# Nanobody design against a YqcC-like domain-containing protein

Target, a YqcC-like domain-containing protein from Enterobacterales: MSEYAEVRQHLLRIEQQLDSLDLSQECAPDAQAFESQEPFCVDTMSPEQWLQWILLPRMFALIDSSAPLPRRFAIAPYFEMAFKERLLEVQPLIVLLQELDSMLNQEDAN

Starting nanobody, numbered sequentially along the chain: QVQLVETGGGLVQPGGSLRLSCTASGYTFDDEEMNWVRQAPGKGLEWLSGITVEDGAIYYVDSVKGRFTISRDNAKNTLYLQMNSLQPDDTAVYFCARSAHFGDIQFVSYWGQGTQVTVSS

Modelled complex:
């Protein structure tokens, strides 16, 4: 199975988990929120908003166009810290994010 | 394997100073931004300061401006945070982080393990 196919399947699982945990939103943040110059748009978006409205759409677009994927990727710790008080509740999402980090950091093994 | 290791934390009295260091191994500092981030007990993450070399972009969050100074030594592969006039509200675990861009996505590519800073009398 190609790396793109594996990553796409994983991103779909992350998307589904956001929905099942009631962390997804129907409406995007205001356009100004997307102009953030901070990592994770931390000054304008919650962690789940960044995941839903920035990371997932961009990753799907990269896969659909066969473009290079980001490497040196470590997003799971941000979510672990942000959801520290609810960690057991959101553990399924955290595991998927940890796995995504691992998948994207393994490219150099070839 | 990349590691970022923070040192220099500890217990300090209000008004005191500490200098944090973050040394990288398996990774040489490049033109991407290095950051200091903290998490106080029971709180979310707070991005304190970041530094790049290419355009001199150093930023500080308002709560630390004038008290904290970020710097780095590329030859020693080390990021620094000089913290002066520390107050109990500065109590937190402090992390260094390398942020990165991929297109218009900005995220963290590497995190340190964190070092505890406790400010109390």
């Amino acid at each position: 199975m190609s790396e793109y196919a594996e990553v796409r399947q994983h991103l779909l699982r992350i998307e589904q988990q956001l929905d099942s945990l009631d962390l997804s939103q129907e409406c995007a943040p205001d356009a100004q929120a997307f102009e953030s110059q901070e990592p994770f748009c931390v000054d304008t978006m919650s962690p789940e908003q960044w995941l839903q409205w920035i990371l997932l759409p961009r990753m799907f677009a990269l896969i659909d166009s066969s473009a290079p994927l980001p490497r040196r990727f470590a997003i799971a710790p941000y979510f672990e810290m942000a959801f520290k008080e609810r960690l057991l509740e959101v553990q399924p999402l955290i595991v998927l994010l940890q796995e995504l980090d691992s998948m994207l950091n393994q490219e150099d093994a070839n | 394997q990349v590691q970022l290791v923070e040192t220099g934390g500890g217990l300090v009295q209000p008004g005191g100073s500490l200098r944090l260091s973050c040394t990288a191994s398996g990774y040489t500092f490049d033109d991407e931004e290095m950051n200091w981030v903290r998490q106080a007990p029971g709180k979310g993450l707070e991005w304190l300061s970041g530094i790049t070399v290419e355009d001199g972009a150093i930023y500080y969050v308002d709560s630390v401006k004038g008290r904290f100074t970020i710097s780095r030594d590329n030859a020693k592969n080390t990021l620094y945070l000089q913290m002066n006039s520390l107050q109990p509200d500065d109590t937190a675990v402090y992390f260094c982080a390398r942020s990165a861009h991929f297109g218009d996505i900005q995220f963290v590519s590497y995190w340190g393990q964190g070092t505890q800073v406790t400010v109390s009398s």

Nothing was measured in a lab; all structures and outcomes came from computational prediction.

## CDR3 near target Arg72 and Arg58

The first candidate carried Ser109→Thr in the binder's CDR3 and was expected to be a weaker binder than the starting design. Serine had rested against target Arg72, whereas threonine only grazed target Ala74. Binder Tyr110 also lost its contacts with Arg72, binder Glu32 formed a salt bridge to that arginine, and binder Phe107 left target Trp50. The added methyl group may have shifted the loop, and the edit was dropped.

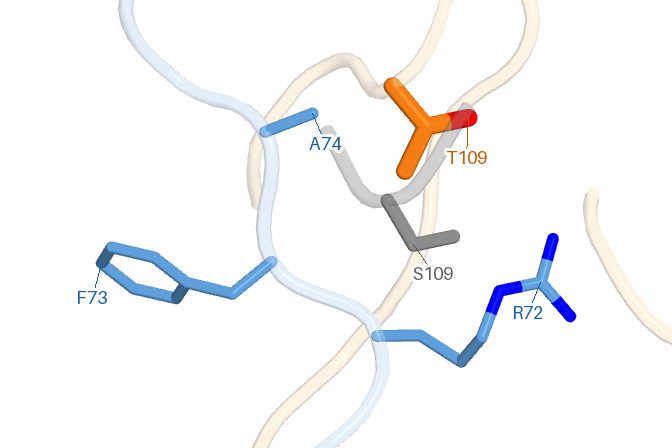
Ser109→Thr beside target Arg72, Phe73 and Ala74, with the old side chain in gray, the new one in orange and target residues in blue. Only one of the repeated predictions is pictured each time, with dashes for its possible hydrogen bonds; the discussion ignores those that don't recur across predictions.

Ile105→Met, also in CDR3, left expected binding about the same. Methionine kept isoleucine's contacts with target Ile54, Leu55 and Arg58 and reached Trp50 as well, while binder Phe102 lost touch with target Pro68. This largely hydrophobic patch seemed to accept either nonpolar side chain, and the starting design remained the current lead.

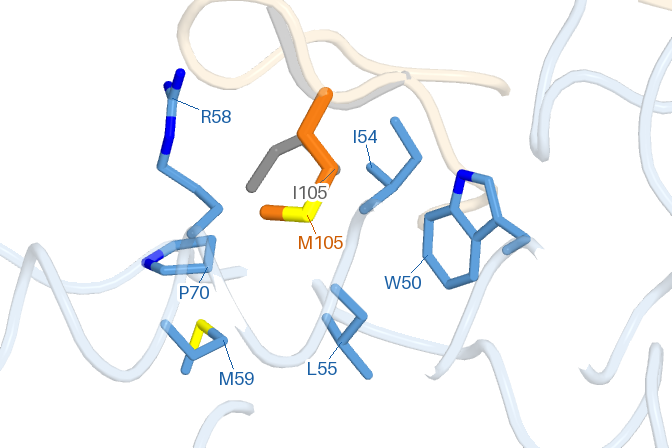
Ile105→Met among target Trp50, Ile54, Leu55 and Arg58.

A candidate pairing Asp104→Gly with Val108→Ile in CDR3 was expected to bind more weakly. The aspartate's salt bridge with target Arg58 gave way to a backbone hydrogen bond. Ile108 kept valine's contact with target Phe40 and its backbone bond to Ala74, and added Pro39. Losing the charge or loosening the loop with glycine could have been costly, but this candidate could not separate the two edits. It was set aside.

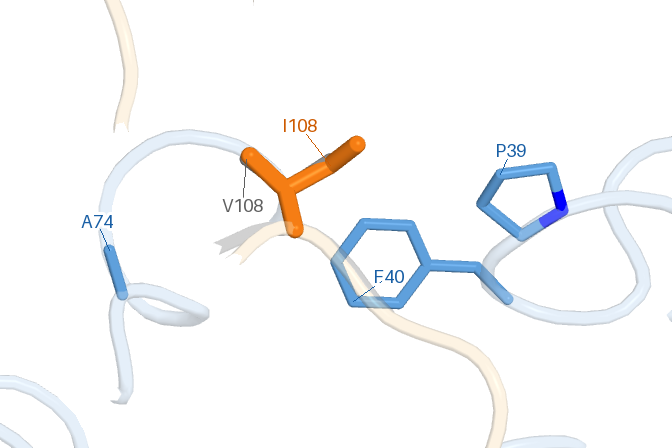
Val108→Ile with target Pro39, Phe40 and Ala74.

With Tyr110→Ala, at the end of CDR3, the nanobody was expected to be a much stronger binder. Tyrosine had lain against target Arg72 and hydrogen-bonded to it, while alanine merely brushed target Ala74. The gains came elsewhere: binder Arg98 packed against Arg72 and formed a salt bridge with target Glu107, which binder Val2 now touched too. Removing the ring probably made room for this arrangement, giving Arg98 an acidic partner to offset the nearby positive charge of Arg72. This candidate became the current lead.

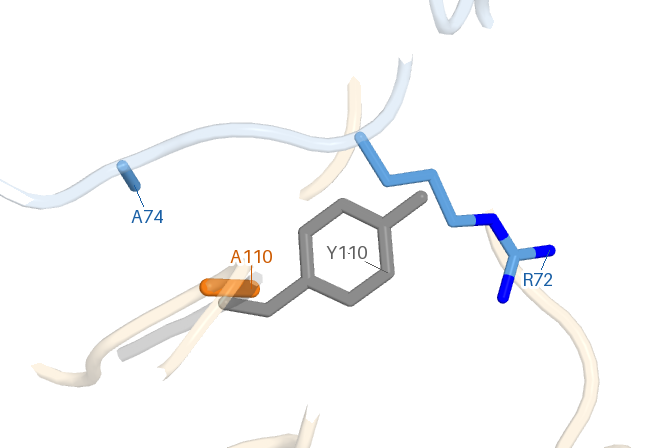
Tyr110→Ala next to target Arg72 and Ala74.

## The hydrophobic center and its polar rim

Phe107→Ile, in CDR3, gave a candidate expected to be a stronger binder than the current lead, and the edit was carried forward. Isoleucine preserved the ring's contacts with target Phe40, Trp50 and Phe73 and added Ile75. Nearby, binder Phe102 gained target Met59 and Phe73, and binder Gln106 gained target Pro39. A compact, branched side chain may have fitted this aromatic pocket more closely and let its neighbors settle.

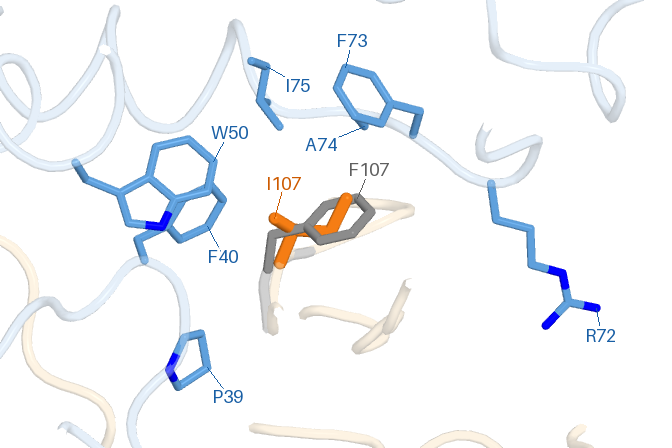
Phe107→Ile among target Phe40, Trp50, Phe73 and Ile75.

The CDR3 edits Phe102→Met and Gln106→Met came together, and the result was expected to be a weaker binder. Met102 still touched target Leu55, Met59, Pro70 and Phe73, but lost Leu62 and exchanged packing against Arg58 for a backbone hydrogen bond. Met106 stayed on target Pro39 but lacked the amide that had bonded to the backbone of target Gln37. Either the missing ring or the missing polar group could have mattered, and neither edit was kept.

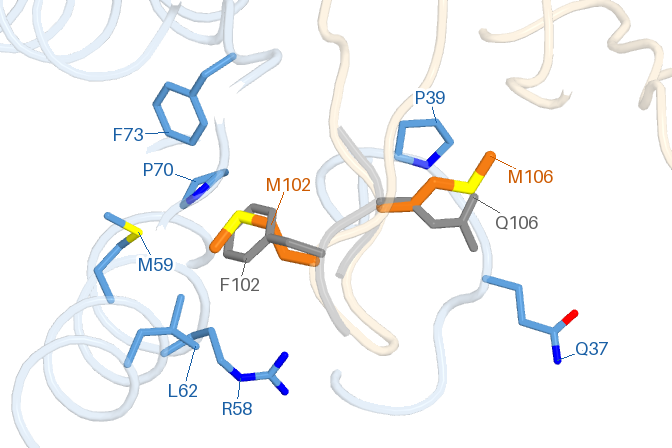
Phe102→Met and Gln106→Met with target Gln37, Pro39, Arg58, Met59, Leu62, Pro70 and Phe73.

In CDR1, Glu32→Asp was expected to weaken binding and was discarded. Glutamate had hardly reached target Arg72, whereas the shorter aspartate formed a salt bridge with it. The only loss was the bond from binder Gln106 to target Gln37, so the contacts did not readily explain the result.

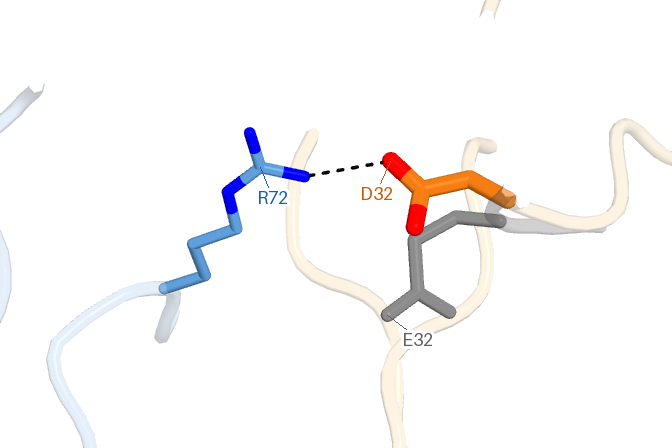
Glu32→Asp beside target Arg72.

Back in CDR3, the Gln106→Asn candidate was expected to bind about as well as the current lead. Asparagine retained the hydrogen bond to the backbone of target Gln37, the contact with Pro39 and the backbone pairing with Phe40, and it also touched Glu38. The shorter amide apparently did the same job along this target loop, and glutamine stayed.

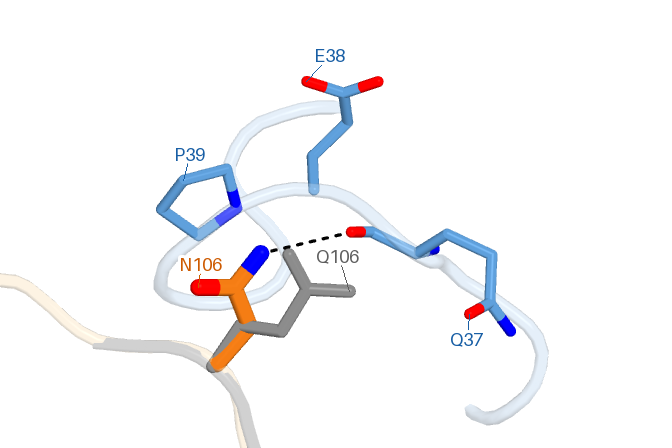
Gln106→Asn along target Gln37, Glu38 and Pro39.

Gly103→Ala, in CDR3, made no clear difference to expected binding. Glycine had only skimmed target Arg58, while alanine made a backbone hydrogen bond to it and touched target Leu62. However, binder Asp104 traded its salt bridge with Arg58 for a backbone bond, binder Phe102 left Arg58, and binder Gln106 lost its bond to target Gln37. Gains and losses may have canceled, and the current lead stood.

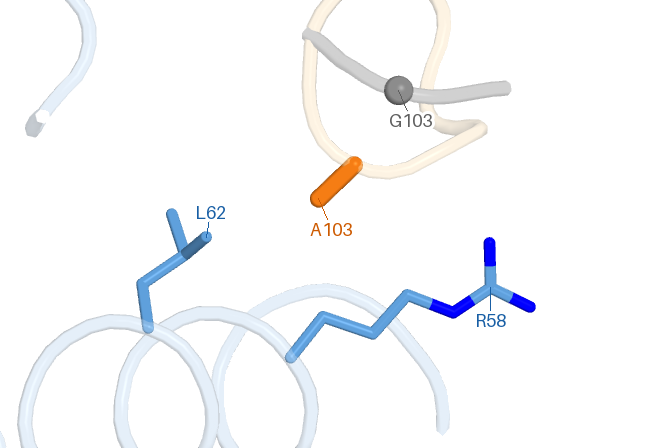
Gly103→Ala near target Arg58 and Leu62.

When Gly103→Ala was combined with Val108→Ile, the candidate was expected to be a stronger binder, and it became the current lead. Ala103 again engaged target Arg58 and Leu62. Ile108 covered target Pro39 as well as Phe40, although valine's backbone bond to Ala74 was gone. Binder Trp47 moved from target Phe40 and Val42 to Glu38, binder Tyr59 hydrogen-bonded to that glutamate, and binder Ile105 reached target Trp50.

Since Ala103 alone had been neutral, the larger side chain at 108 appeared to make the difference, at least alongside that alanine. This also cast suspicion on Asp104→Gly in the earlier pair, though the surrounding sequence had changed since then.

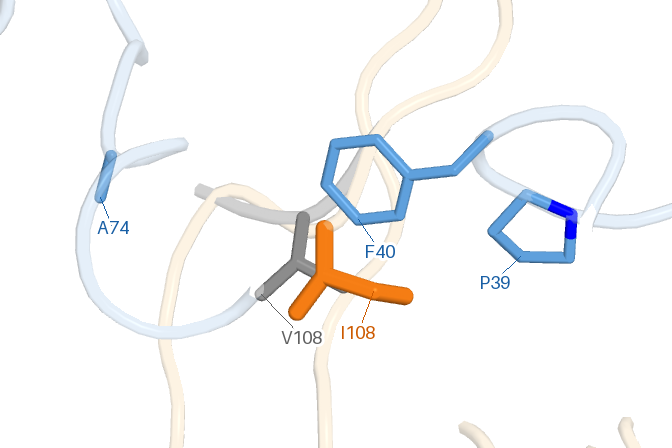
Val108→Ile beside target Pro39, Phe40 and Ala74.

## The helical face and neighboring loops

Asp30→Ser in CDR1, made with Phe102→Ile in CDR3, was expected to yield a weaker binder. Serine gave up the salt bridge with target Arg72 and found no lasting partner. Isoleucine held target Pro70 and Phe73 but fell short of Met59 and Leu62 on the helix, and binder Gln39, Tyr59 and Arg98 also lost contacts. Both the lost charge pair and the reduced hydrophobic reach were plausible causes, and the pair was dropped.

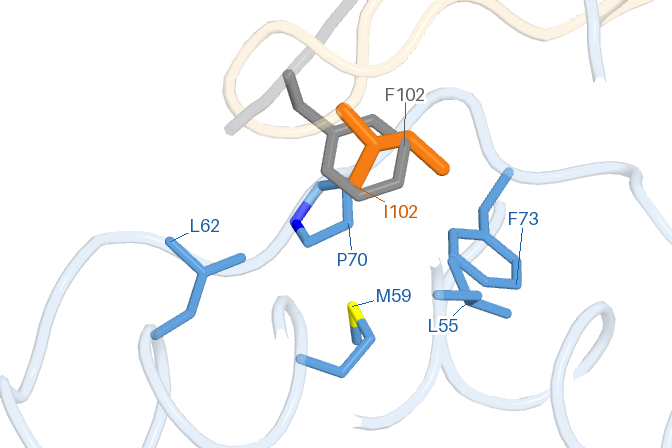
Phe102→Ile with target Leu55, Met59, Leu62, Pro70 and Phe73.

A weaker binder was also expected from Ile105→Lys. Isoleucine had nestled against target Trp50, Ile54, Leu55 and Arg58. Lysine kept only the Ile54 packing, hydrogen-bonded to the backbone of target Phe34 and brought a positive charge close to Arg58. Binder Asp104 regained its salt bridge, but binder Ala103 lost target Leu62. Given that methionine had been tolerated, the site probably needed a nonpolar side chain, and isoleucine was retained.

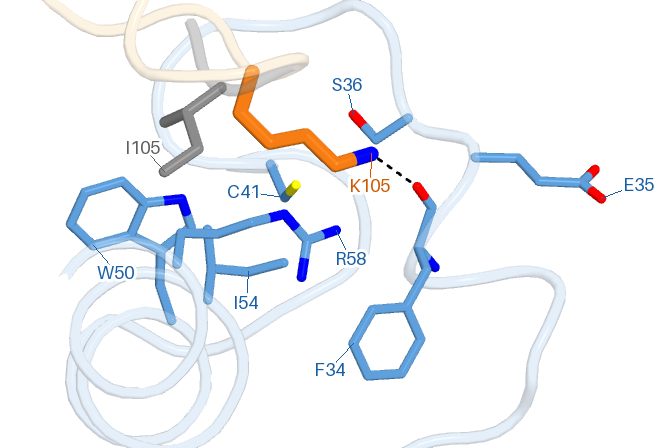
Ile105→Lys among target Phe34, Trp50, Ile54 and Arg58.

The next candidate joined Phe102→Tyr with the reversion Ile107→Phe and was expected to be a much weaker binder. Tyr102 left target Met59 and Phe73 for Pro68 and Leu69, hydrogen-bonding to the Pro68 backbone. Phe107 kept isoleucine's contacts and added target Pro70. Farther off, binder Val2 lost target Glu107, and binder Arg98 no longer lay against target Arg72. The two bulkier residues may have displaced the loop, though their shares of the loss were unknown. Neither was adopted.

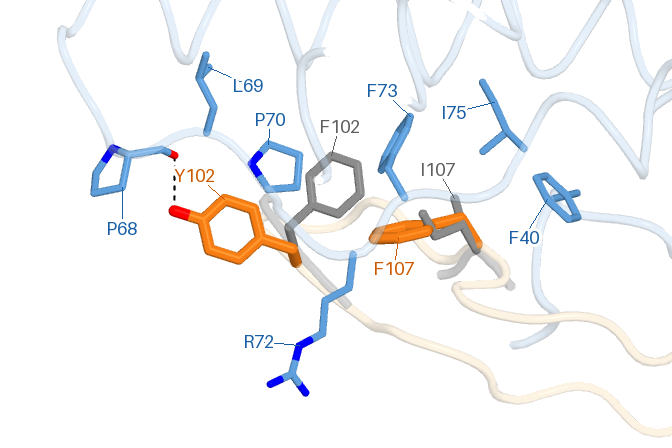
Phe102→Tyr and Ile107→Phe with target Phe40, Pro68, Leu69, Pro70, Phe73 and Ile75.

## The loop and pocket around target Phe40

Expected binding was essentially unchanged by Gln106→Tyr. The ring lay along target Gln37, Glu38 and Pro39, giving up the hydrogen bond to Gln37 while the backbone pairing with Phe40 persisted. Broader packing may have made up for the lost polar contact. The current lead kept its glutamine.

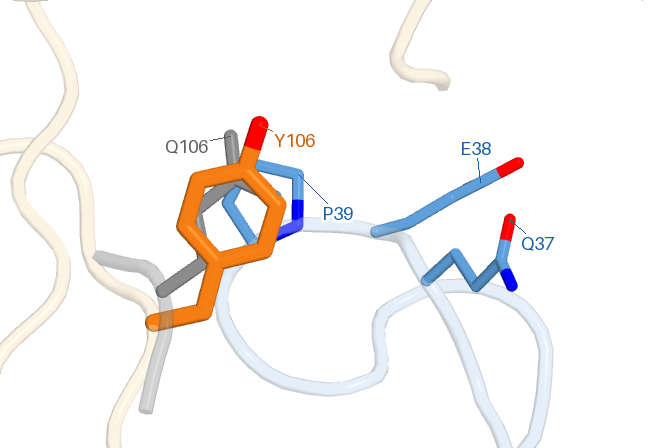
Gln106→Tyr along target Gln37, Glu38 and Pro39.

Ile107→Leu produced a candidate expected to be a far weaker binder, and it was not kept. Leucine still met target Phe40, Trp50 and Phe73 but missed Ile75. The hydrogen bonds from binder Tyr59 to target Glu38 and from binder Gln106 to target Gln37 disappeared too. Because leucine and isoleucine are isomers, the large drop suggested that the pocket was sensitive to where the side chain branched.

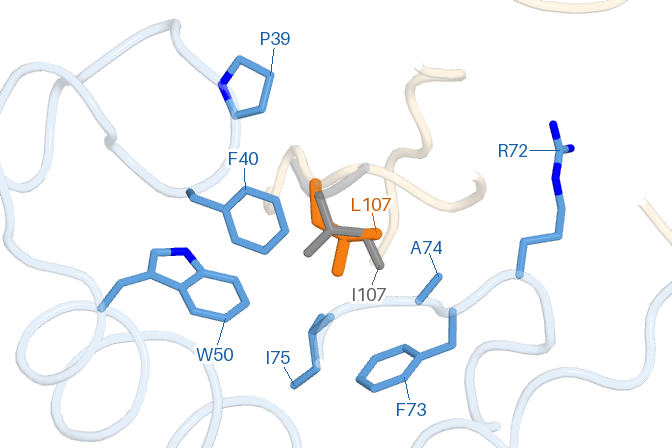
Ile107→Leu among target Phe40, Trp50, Phe73 and Ile75.

With Ile107→Trp, the nanobody was again expected to be a much weaker binder than the current lead. Tryptophan kept target Phe40, Phe73 and Ile75, exchanged Trp50 for Pro70 and hydrogen-bonded to the backbone of Arg72. Binder Val2, Tyr59 and Arg98 each lost a contact, perhaps because the large ring pushed the interface out of position. Touching Ile75 was evidently not enough, and overall shape seemed the better explanation for isoleucine's advantage. The edit was discarded.

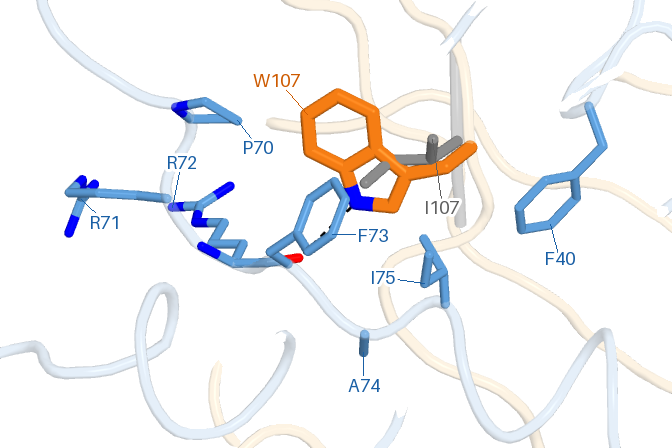
Ile107→Trp with target Phe40, Pro70, Arg72, Phe73 and Ile75.

## The whole interface

The best design carried Gly103→Ala, Phe107→Ile, Val108→Ile and Tyr110→Ala. It was expected to be a much stronger binder than the starting nanobody, and its interface was predicted with confidence.

Final sequence: QVQLVETGGGLVQPGGSLRLSCTASGYTFDDEEMNWVRQAPGKGLEWLSGITVEDGAIYYVDSVKGRFTISRDNAKNTLYLQMNSLQPDDTAVYFCARSAHFADIQIISAWGQGTQVTVSS

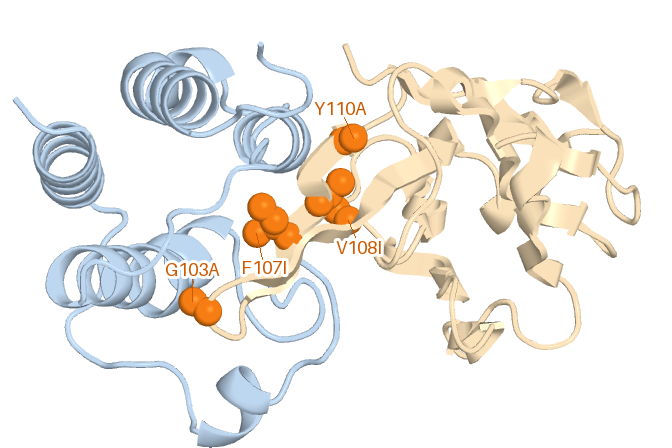
The final complex, with the target in pale blue, the binder in pale orange and the side chains that differ from the start as orange spheres.

The predictions favored a largely hydrophobic CDR3 with closely fitted side chains. Binder position 107 did best with isoleucine, set among target Phe40, Trp50, Phe73 and Ile75. Position 105 suited a nonpolar residue, isoleucine or methionine, against the target helix. Ala103 and Ile108 were favored together, and a small residue at 110 apparently let binder Arg98 pair with target Glu107. Binder Phe102 spanned target Met59, Leu62, Pro70 and Phe73, and every candidate that replaced it fared worse, though always with a second edit. Position 106 was permissive, with glutamine, asparagine and tyrosine all keeping the backbone pairing to target Phe40.

Outside CDR3, binder Gln39, Leu45, Phe95 and Trp111 covered the target helix around Tyr78 and Met81, while binder Trp47 and Tyr59 met the loop around target Glu38. None was edited, so their preferences remained untested.

The predictions argued against leucine or an aromatic ring at binder position 107, lysine at 105, tyrosine at 110, threonine at 109 and aspartate at 32. Less certainly, they favored keeping binder Asp30 and Asp104 near the target's arginines. A new salt bridge or hydrogen bond did not reliably improve predicted binding, and the gains came from nonpolar side chains of suitable size and shape.